# Mutating a nanobody against a Campylobacter fetus oxidoreductase

The surface the binder covers is a largely polar patch of helix, strand and loop on an SDR family NAD(P)-dependent oxidoreductase from Campylobacter fetus. The target sequence may represent just one domain of that protein, and the binder is a 115-residue nanobody. All structures and effects on binding here are computed, and none has been tested experimentally.

Target: MKTALVTGASRGIGRAIANKLLNRGYYVISIARNFDNDTKTMQNQKCISLDLMKNSAIDELKAQIKDYDINTIIHNLGGKINEDNQPLTSQALKNSIHFNLGIAVDINSLLIPKIQNSSIGGGVV

Starting nanobody: QVQLVESGGGLVQAGGSLRLSCAASGFTISNHRMYWYRQAPGKEREWVAAIGKKGDDTEYADSVKGRFTISRDNAKNTVYLQMNSLKPEDTAVYYCYVNRPFEYWGQGTQVTVSA

Folding the sequences together gives this model.
């Protein structure tokens, strides 16, 4: 059985992707800060409530997915995290780059060995 | 009804030790990885430790490595957290957690570490 991990999966495009994967017979590991009760109770979906911006987030994610054979990663987390009318500081820029790119790199580094060793085959999107 | 009930919290001086227990009911923990989290006043809940189904494969947050030990007794349906060399920064409500396929949280037990 194919297992996909989807970030930003509680609403919008991420939720739609997770639902489409579920309809195609995937087991889906969905990551977001919060999930509604309907999503939390869906069959074949594991919901991980996690703020991927936290310092310990990647270690926490590793502990939660250790027993899964993940072959597909959907990186959907991203967007604006600074207020529009505030000056762009060096720290605000670093935070935005991490949110939009760094987290995806960290998750790939965590999961590439699993994908390369998967007997089902898979990829990263 | 899945329930997770923590106990063993209390007031302890810095450098001291406590052992927390999490009694599970409504399911058997033997099929699940089990976790401890904590939440200090005014802060976000943070992960502390995890343990695999057989009592092996333990993992810890950097802030507690070498001081805390997670363990389990599947026959008693109970998870433990041995906390040594406690610091004031360890003051928090400690929660037991499981996620398979749903997230379940205990009600928490208060640990207070005085200077």
């Amino acid at each position: 059985m194919k297992t996909a991990l989807v970030t930003g999966a509680s609403r919008g495009i991420g939720r739609a992707i997770a639902n489409k994967l579920l309809n195609r017979g995937y087991y889906v590991i969905s990551i977001a800060r919060n999930f509604d009760n309907d999503t939390k109770t869906m069959q074949n979906q594991k919901c991980i409530s996690l703020d991927l911006m936290k310092n310990s987030a990647i270690d926490e994610l590793k502990a939660q997915i250790k027993d899964y054979d993940i072959n597909t990663i959907i990186h959907n987390l991203g967007g604006k995290i600074n207020e529009d009318n505030q000056p762009l500081t060096s720290q605000a820029l670093k935070n935005s780059i991490h949110f939009n790119l760094g987290i995806a790199v960290d998750i790939n580094s965590l999961l590439i060995p699993k994908i390369q060793n998967s007997s089902i085959g898979g990829g990263v999107v | 009804q899945v329930q997770l009930v923590e106990s063993g919290g209390g007031l302890v001086q810095a450098g001291g030790s406590l052992r927390l227990s999490c009694a599970a009911s409504g399911f058997t923990i033997s099929n699940h990885r089990m976790y401890w989290y904590r939440q200090a006043p005014g802060k976000e809940r943070e992960w502390v430790a995890a343990i695999g189904k057989k009592g092996d494969d333990t993992e810890y947050a950097d802030s507690v490595k070498g001081r805390f030990t997670i363990s389990r007794d599947n026959a008693k349906n109970t998870v433990y957290l041995q906390m040594n060399s406690l610091k004031p920064e360890d003051t928090a409500v400690y929660y037991c957690y499981v996620n398979r396929p749903f997230e379940y949280w205990g009600q928490g037990t208060q640990v207070t570490v005085s200077a």

Numbering is sequential along each chain, with no antibody scheme applied. Each design is made from, and compared with, the best one so far, called the parent. The starting nanobody has no reliable modelled position on the target.

## Y97K

Y97K is predicted to weaken binding. It swaps an aromatic ring at the base of CDR3 for a flexible, positive side chain. Neither version docks convincingly, so contacts cannot explain the loss.

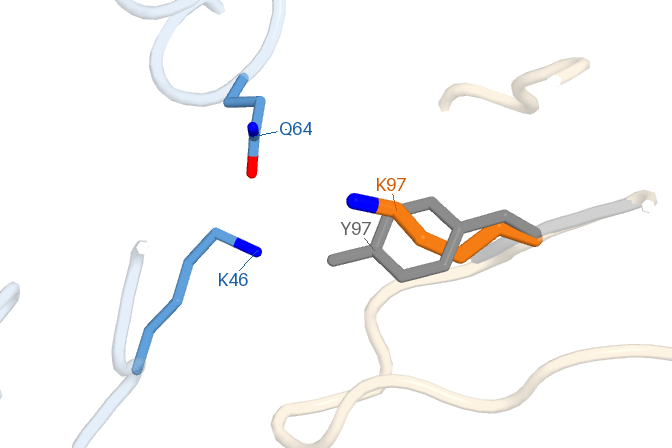
Y97K near target Lys46 and Gln64, with the old binder laid onto the new pose, the old side chain gray, the new one orange and target residues blue. The close-ups each come from a single predicted structure, whose polar contacts are dashed; some don't hold up in repeat predictions, and the text doesn't count them.

## E59W

Relative to the parent, E59W is predicted to bind worse. A large indole replaces an acid in CDR2, offering more surface to bury, but the nanobody still finds no definite site.

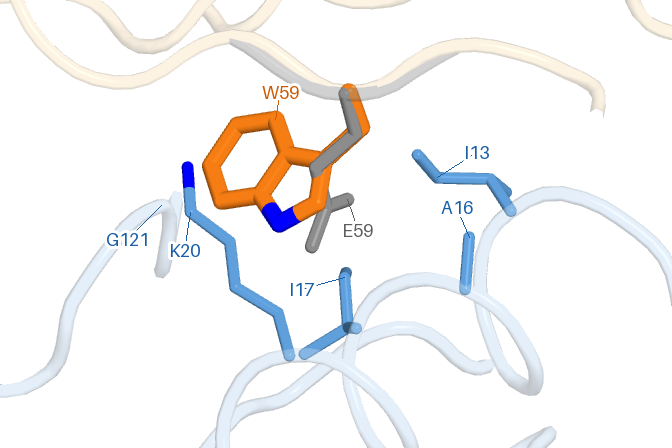
E59W near target Ile13, Ile17 and Lys20, with the old binder laid onto the new pose.

## Y97L + P101V

The Y97L + P101V variant is expected to be a weaker binder than the parent. CDR3 gains two branched aliphatic side chains and loses a proline's backbone constraint. The pose stays uncertain, and the two effects cannot be separated.

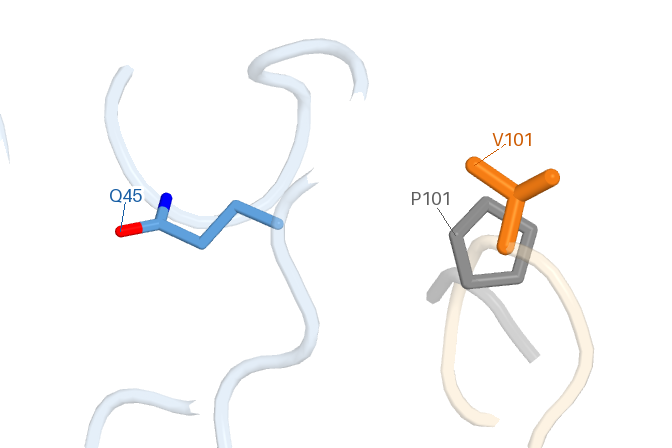
P101V near target Gln45.

## Y35R + E103A

After Y35R + E103A, the binder shows a predicted loss in affinity. Adding an arginine in CDR1 and removing an acid from CDR3 both make the binder more positive, without giving it a dependable pose.

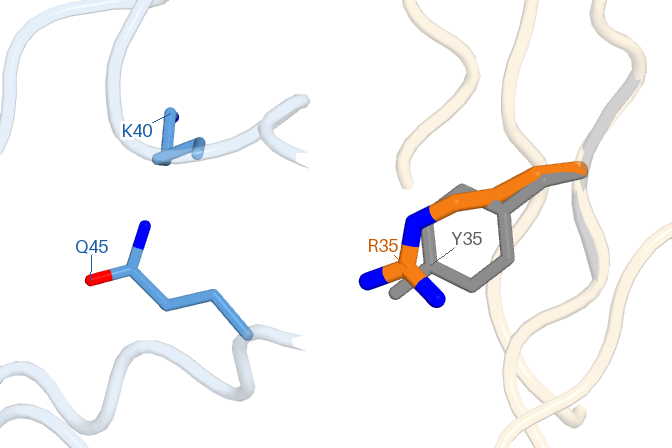
Y35R near target Lys40 and Gln45, with the old binder laid onto the new pose.

## F102L

For predicted binding, F102L is detrimental. Leucine keeps this CDR3 position hydrophobic but removes the ring, and there is no trustworthy interface to say why that matters.

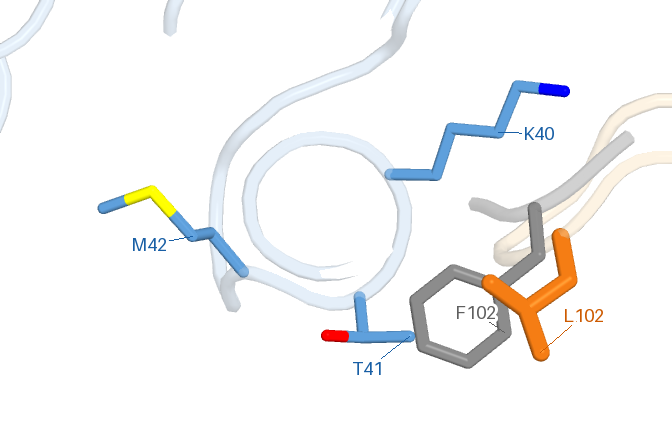
F102L near target Lys40, Thr41 and Met42.

## R100P + P101R

R100P + P101R weakens computed binding. The swap preserves charge while moving CDR3's backbone constraint one residue earlier. Docking remains unresolved.

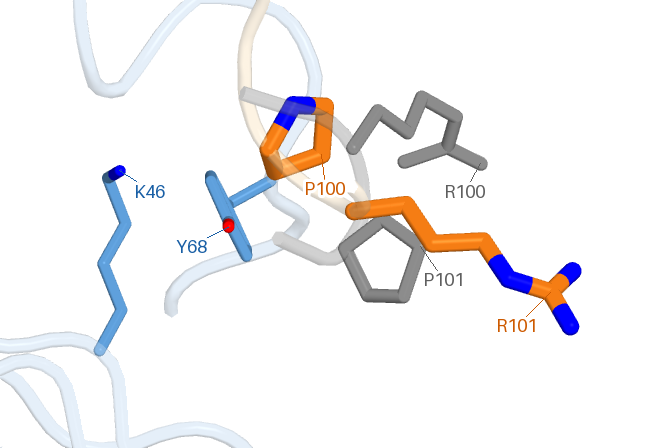
R100P + P101R near target Lys46 and Tyr68, with the old binder laid onto the new pose.

## R33V

R33V is expected to bind less well than the parent. CDR1 gives up a long, positive side chain for a short hydrophobic one, though without a settled pose I cannot name a lost partner.

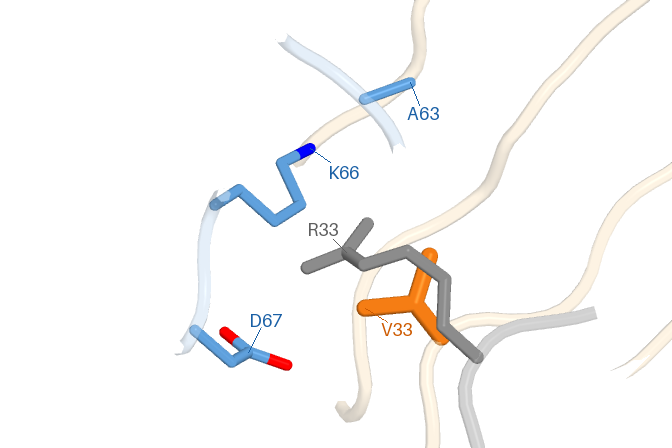
R33V near target Ala63, Lys66 and Asp67.

## Y35N

Against the parent, Y35N is predicted to be the weaker binder. A small polar amide replaces the CDR1 ring and offers less packing surface. The complex is still too uncertain to interpret.

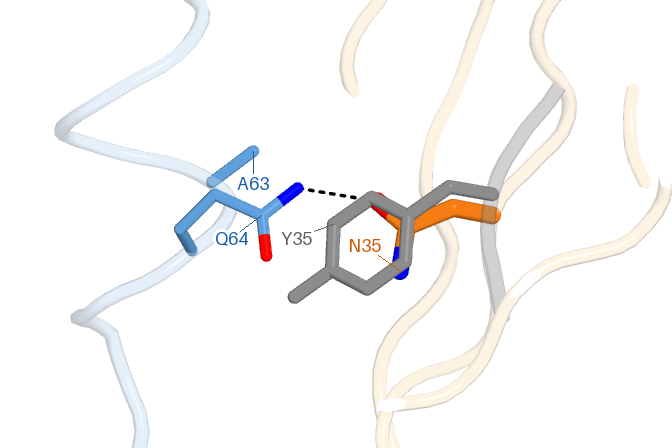
Y35N near target Ala63 and Gln64.

## D57V

With D57V, predicted affinity falls. Valine removes a negative charge from CDR2 and prefers a more extended backbone, but no reliable contacts show whether either matters.

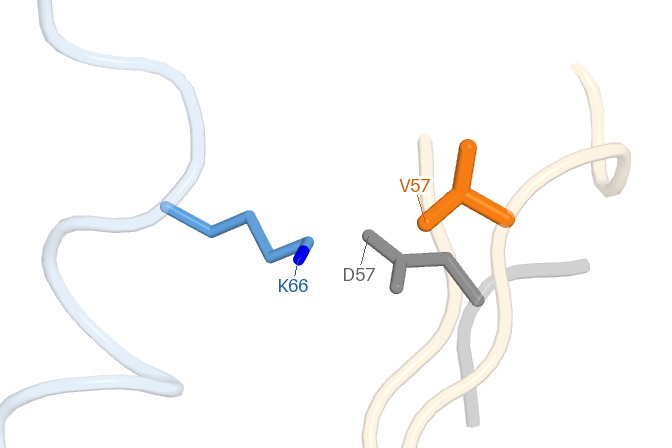
D57V near target Lys66.

## K53Q + N99P

K53Q + N99P is computed to be unfavorable for binding. The first mutation neutralizes a CDR2 lysine, and the second stiffens CDR3 and removes a backbone hydrogen-bond donor. With docking unresolved, neither can be singled out.

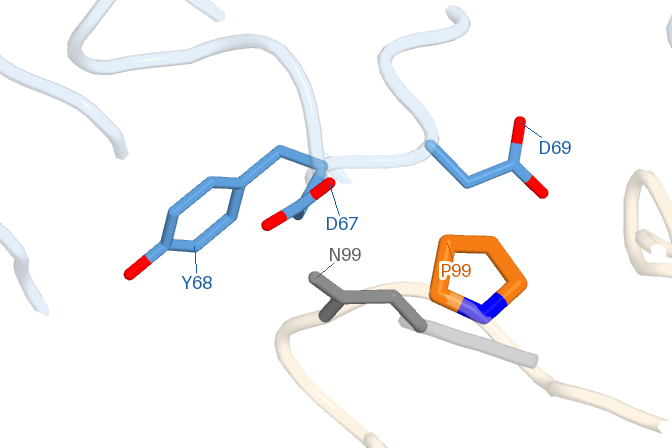
N99P near target Asp67, Tyr68 and Asp69, with the old binder laid onto the new pose.

## P101T

P101T is expected to weaken binding. Threonine adds a hydroxyl and should loosen the CDR3 backbone, but the models provide no firm contacts to account for the result.

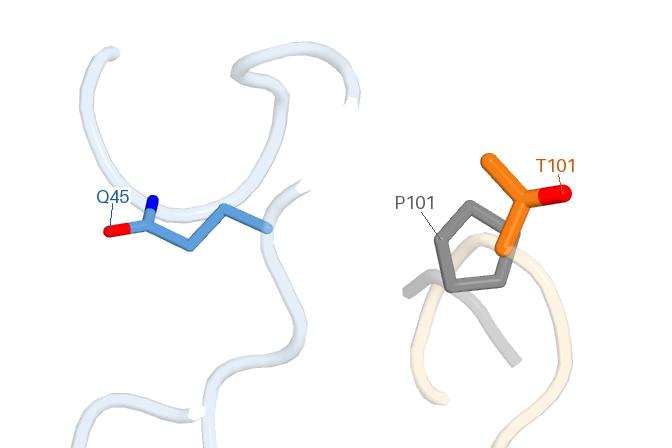
P101T near target Gln45.

## Y97W

Compared with the parent, Y97W is computed to bind worse. The CDR3 side chain stays aromatic and grows larger, and the binder's position remains ambiguous. The parent is still the starting nanobody.

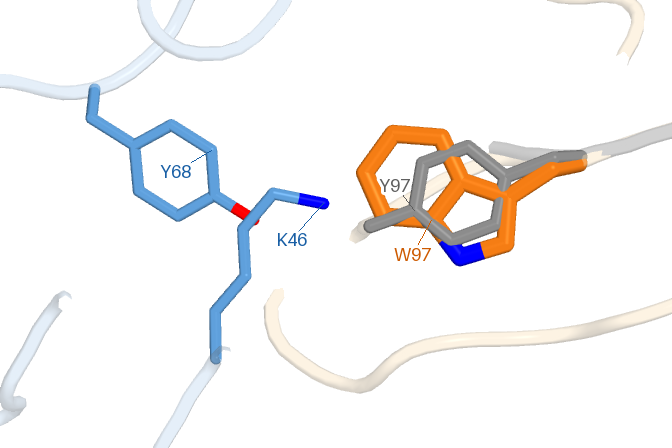
Y97W near target Lys46 and Tyr68, with the old binder laid onto the new pose.

## Y35F

The Y35F variant is predicted to be a far stronger binder, and it becomes the parent. Removing one hydroxyl from CDR1 yields an interpretable pose, with Phe35 resting against Ala63 and Gln64 on a target helix.

My inference is that this spot suits a wholly nonpolar ring. An alanine methyl cannot repay the cost of stripping water from a hydroxyl. That also fits the poorer showing of asparagine and arginine here, although arginine came with a second mutation.

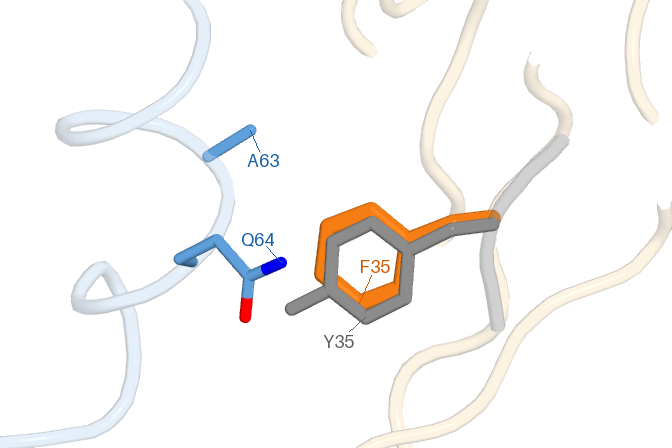
Y35F near target Ala63 and Gln64.

## E59Q + E103D

E59Q + E103D brings a predicted gain in affinity, and both mutations are carried forward. In CDR2, Glu59 forms a salt bridge with target Lys66, whereas the neutral Gln59 lies against target Ala63. In CDR3, shortening the acid trades Glu103's hydrogen bond to target Ser49 for a salt bridge from Asp103 to target Lys46.

The neighbors rearrange too. Binder Asn99 leaves target Lys46 and the Cys47 backbone to hydrogen-bond with both the side chain and backbone of target Gln64. Binder Arg100 gains a hydrogen bond to the target's Asp67 backbone, while binder Asp57 stops packing against target Lys66. The gain belongs to the pair, since neither mutation is tested alone.

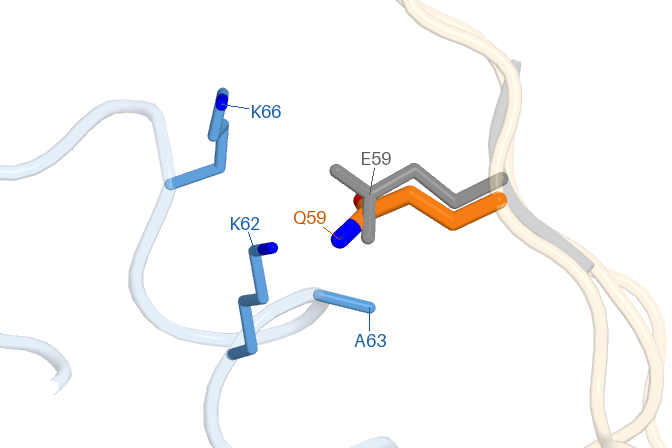
E59Q near target Lys62, Ala63 and Lys66.

## Q59D

Q59D is detrimental to modelled binding. Binder Asp59 restores a salt bridge to target Lys66 but gives up the glutamine's contact with target Ala63. Binder Asp57 packs against Lys66 again, and binder Arg33 now sits close to that lysine's positive charge.

An exposed salt bridge often yields little once desolvation is paid for, and here it may not offset the lost packing and added repulsion. The parent keeps Gln59.

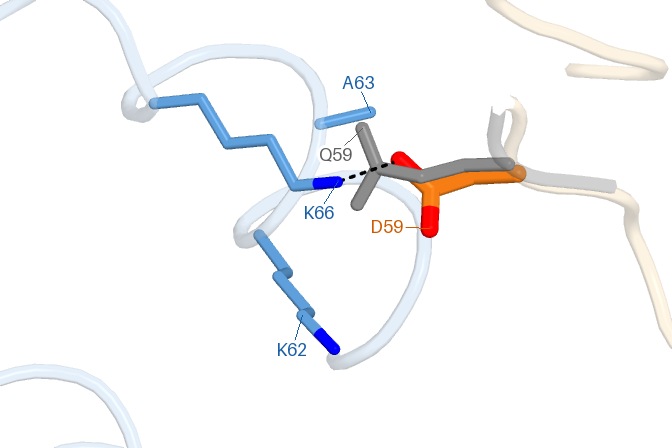
Q59D near target Lys62, Ala63 and Lys66.

## Y97R

Y97R lowers predicted affinity. Tyr97 only grazes target Lys46 and Gln64, but Arg97 brings a positive charge close to Lys46, and binder Asn99 loses its hydrogen bond to the target's Gln64 backbone.

Repulsion plausibly contributes, as it might with lysine. It cannot explain the tryptophan or leucine designs (the latter a double mutant), so tyrosine's size and shape may matter as well.

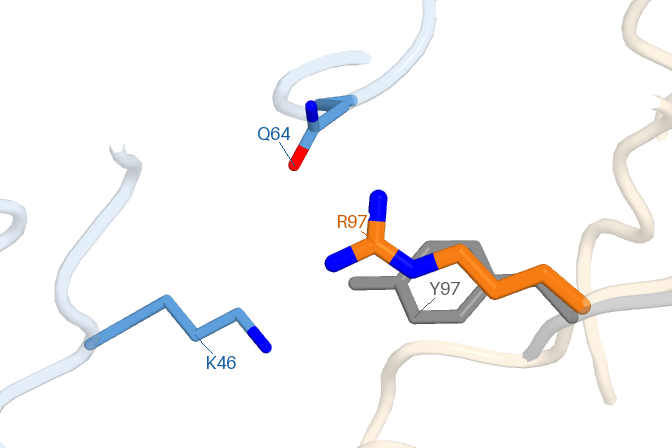
Y97R near target Lys46 and Gln64.

## R33Y

Relative to the parent, R33Y is predicted to bind far worse. Arg33 lies against target Lys66 and Asp67 and forms a salt bridge with the latter. Tyr33 keeps the packing but cannot pair with the charge.

Binder Lys53 takes over the bridge to Asp67, and the interface shifts. Binder Trp47 and Gln59 both leave target Ala63, while Trp47 and the backbone of binder Asp62 pick up target Ser56. I infer that Arg33's charge and reach help hold the nanobody in register along the helix, which would fit the valine result too.

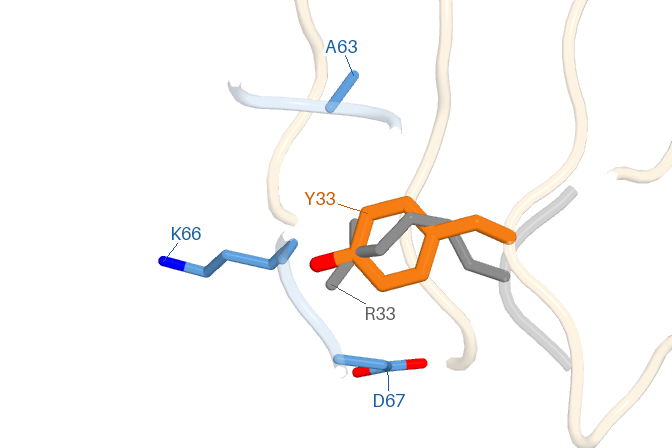
R33Y near target Ala63, Lys66 and Asp67.

## F102P

F102P is expected to make a stronger binder than the parent, and it is kept. Phe102 has no consistent contact with the target, whereas Pro102 packs against target Lys40. Consecutive prolines may stiffen CDR3 into a useful shape, something leucine would not do.

There are costs. Binder Asn99 loses both hydrogen bonds to target Gln64, and binder Arg100 loses its bond to the target's Asp67 backbone. Binder Asp57 regains packing on target Lys66 but nears target Asp67, and binder Glu44 approaches another acid, target Asp51. The contacts alone do not fully explain the gain.

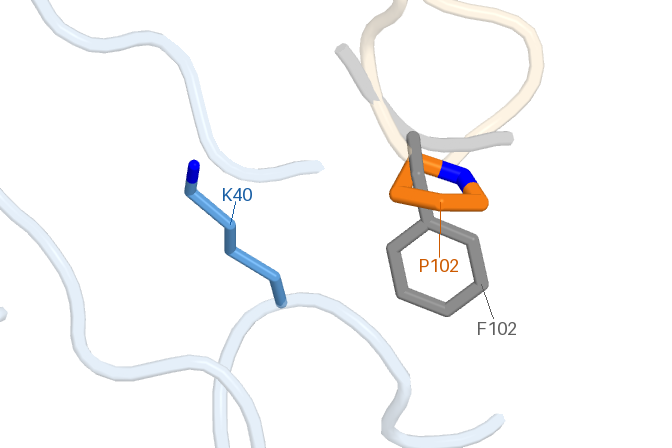
F102P near target Lys40, with the old binder laid onto the new pose.

## What this target wants from a binder

The best design overall is Y35F + E59Q + F102P + E103D. It is predicted to bind far better than the starting nanobody, with moderate confidence in its interface.

Final nanobody: QVQLVESGGGLVQAGGSLRLSCAASGFTISNHRMFWYRQAPGKEREWVAAIGKKGDDTQYADSVKGRFTISRDNAKNTVYLQMNSLKPEDTAVYYCYVNRPPDYWGQGTQVTVSA

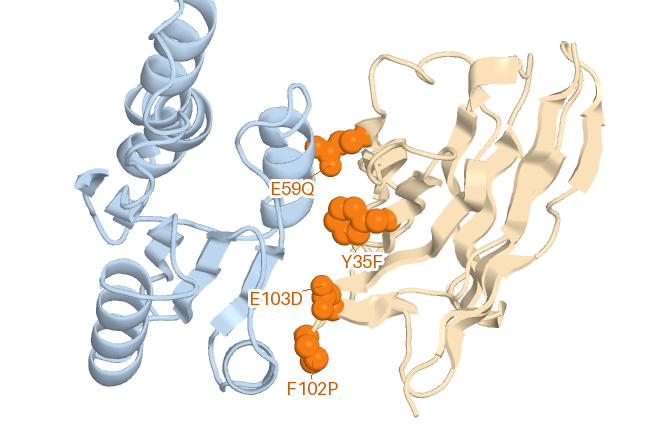
The whole final complex, with the target pale blue, the binder pale orange and side chains that differ from the start as orange spheres.

The predictions favor close packing around target Ala63 and Gln64. That means a nonpolar ring at binder position 35 and a neutral glutamine at 59. The framework contributes too: binder Trp47 covers target Asp59, Glu60 and Ala63, binder Tyr37 hydrogen-bonds to target Glu60 and Gln64, and the binder's Arg45 backbone bonds to target Lys54.

Around that center, they favor complementary charges, with binder Arg33 paired to target Asp67 and binder Asp57 to target Lys66. Binder Asp103, which pairs with target Lys46 in an earlier design, now bridges to target Lys40.

In CDR3, they favor tyrosine at 97, here hydrogen-bonded to target Gln64, and prolines at 101 and 102 against target Lys46 and Lys40, respectively. Binder Asn99 grips the target strand at Lys46 and Cys47.

The models argue against polar groups at binder position 35, an aspartate or tryptophan at 59, a positive charge at 97 and, most sharply, losing Arg33. Binder Glu44, Asp57 and Asp62 still lie near target Asp51, Asp67 and Asp59, respectively, and whether relieving those like-charge pairs would help remains open.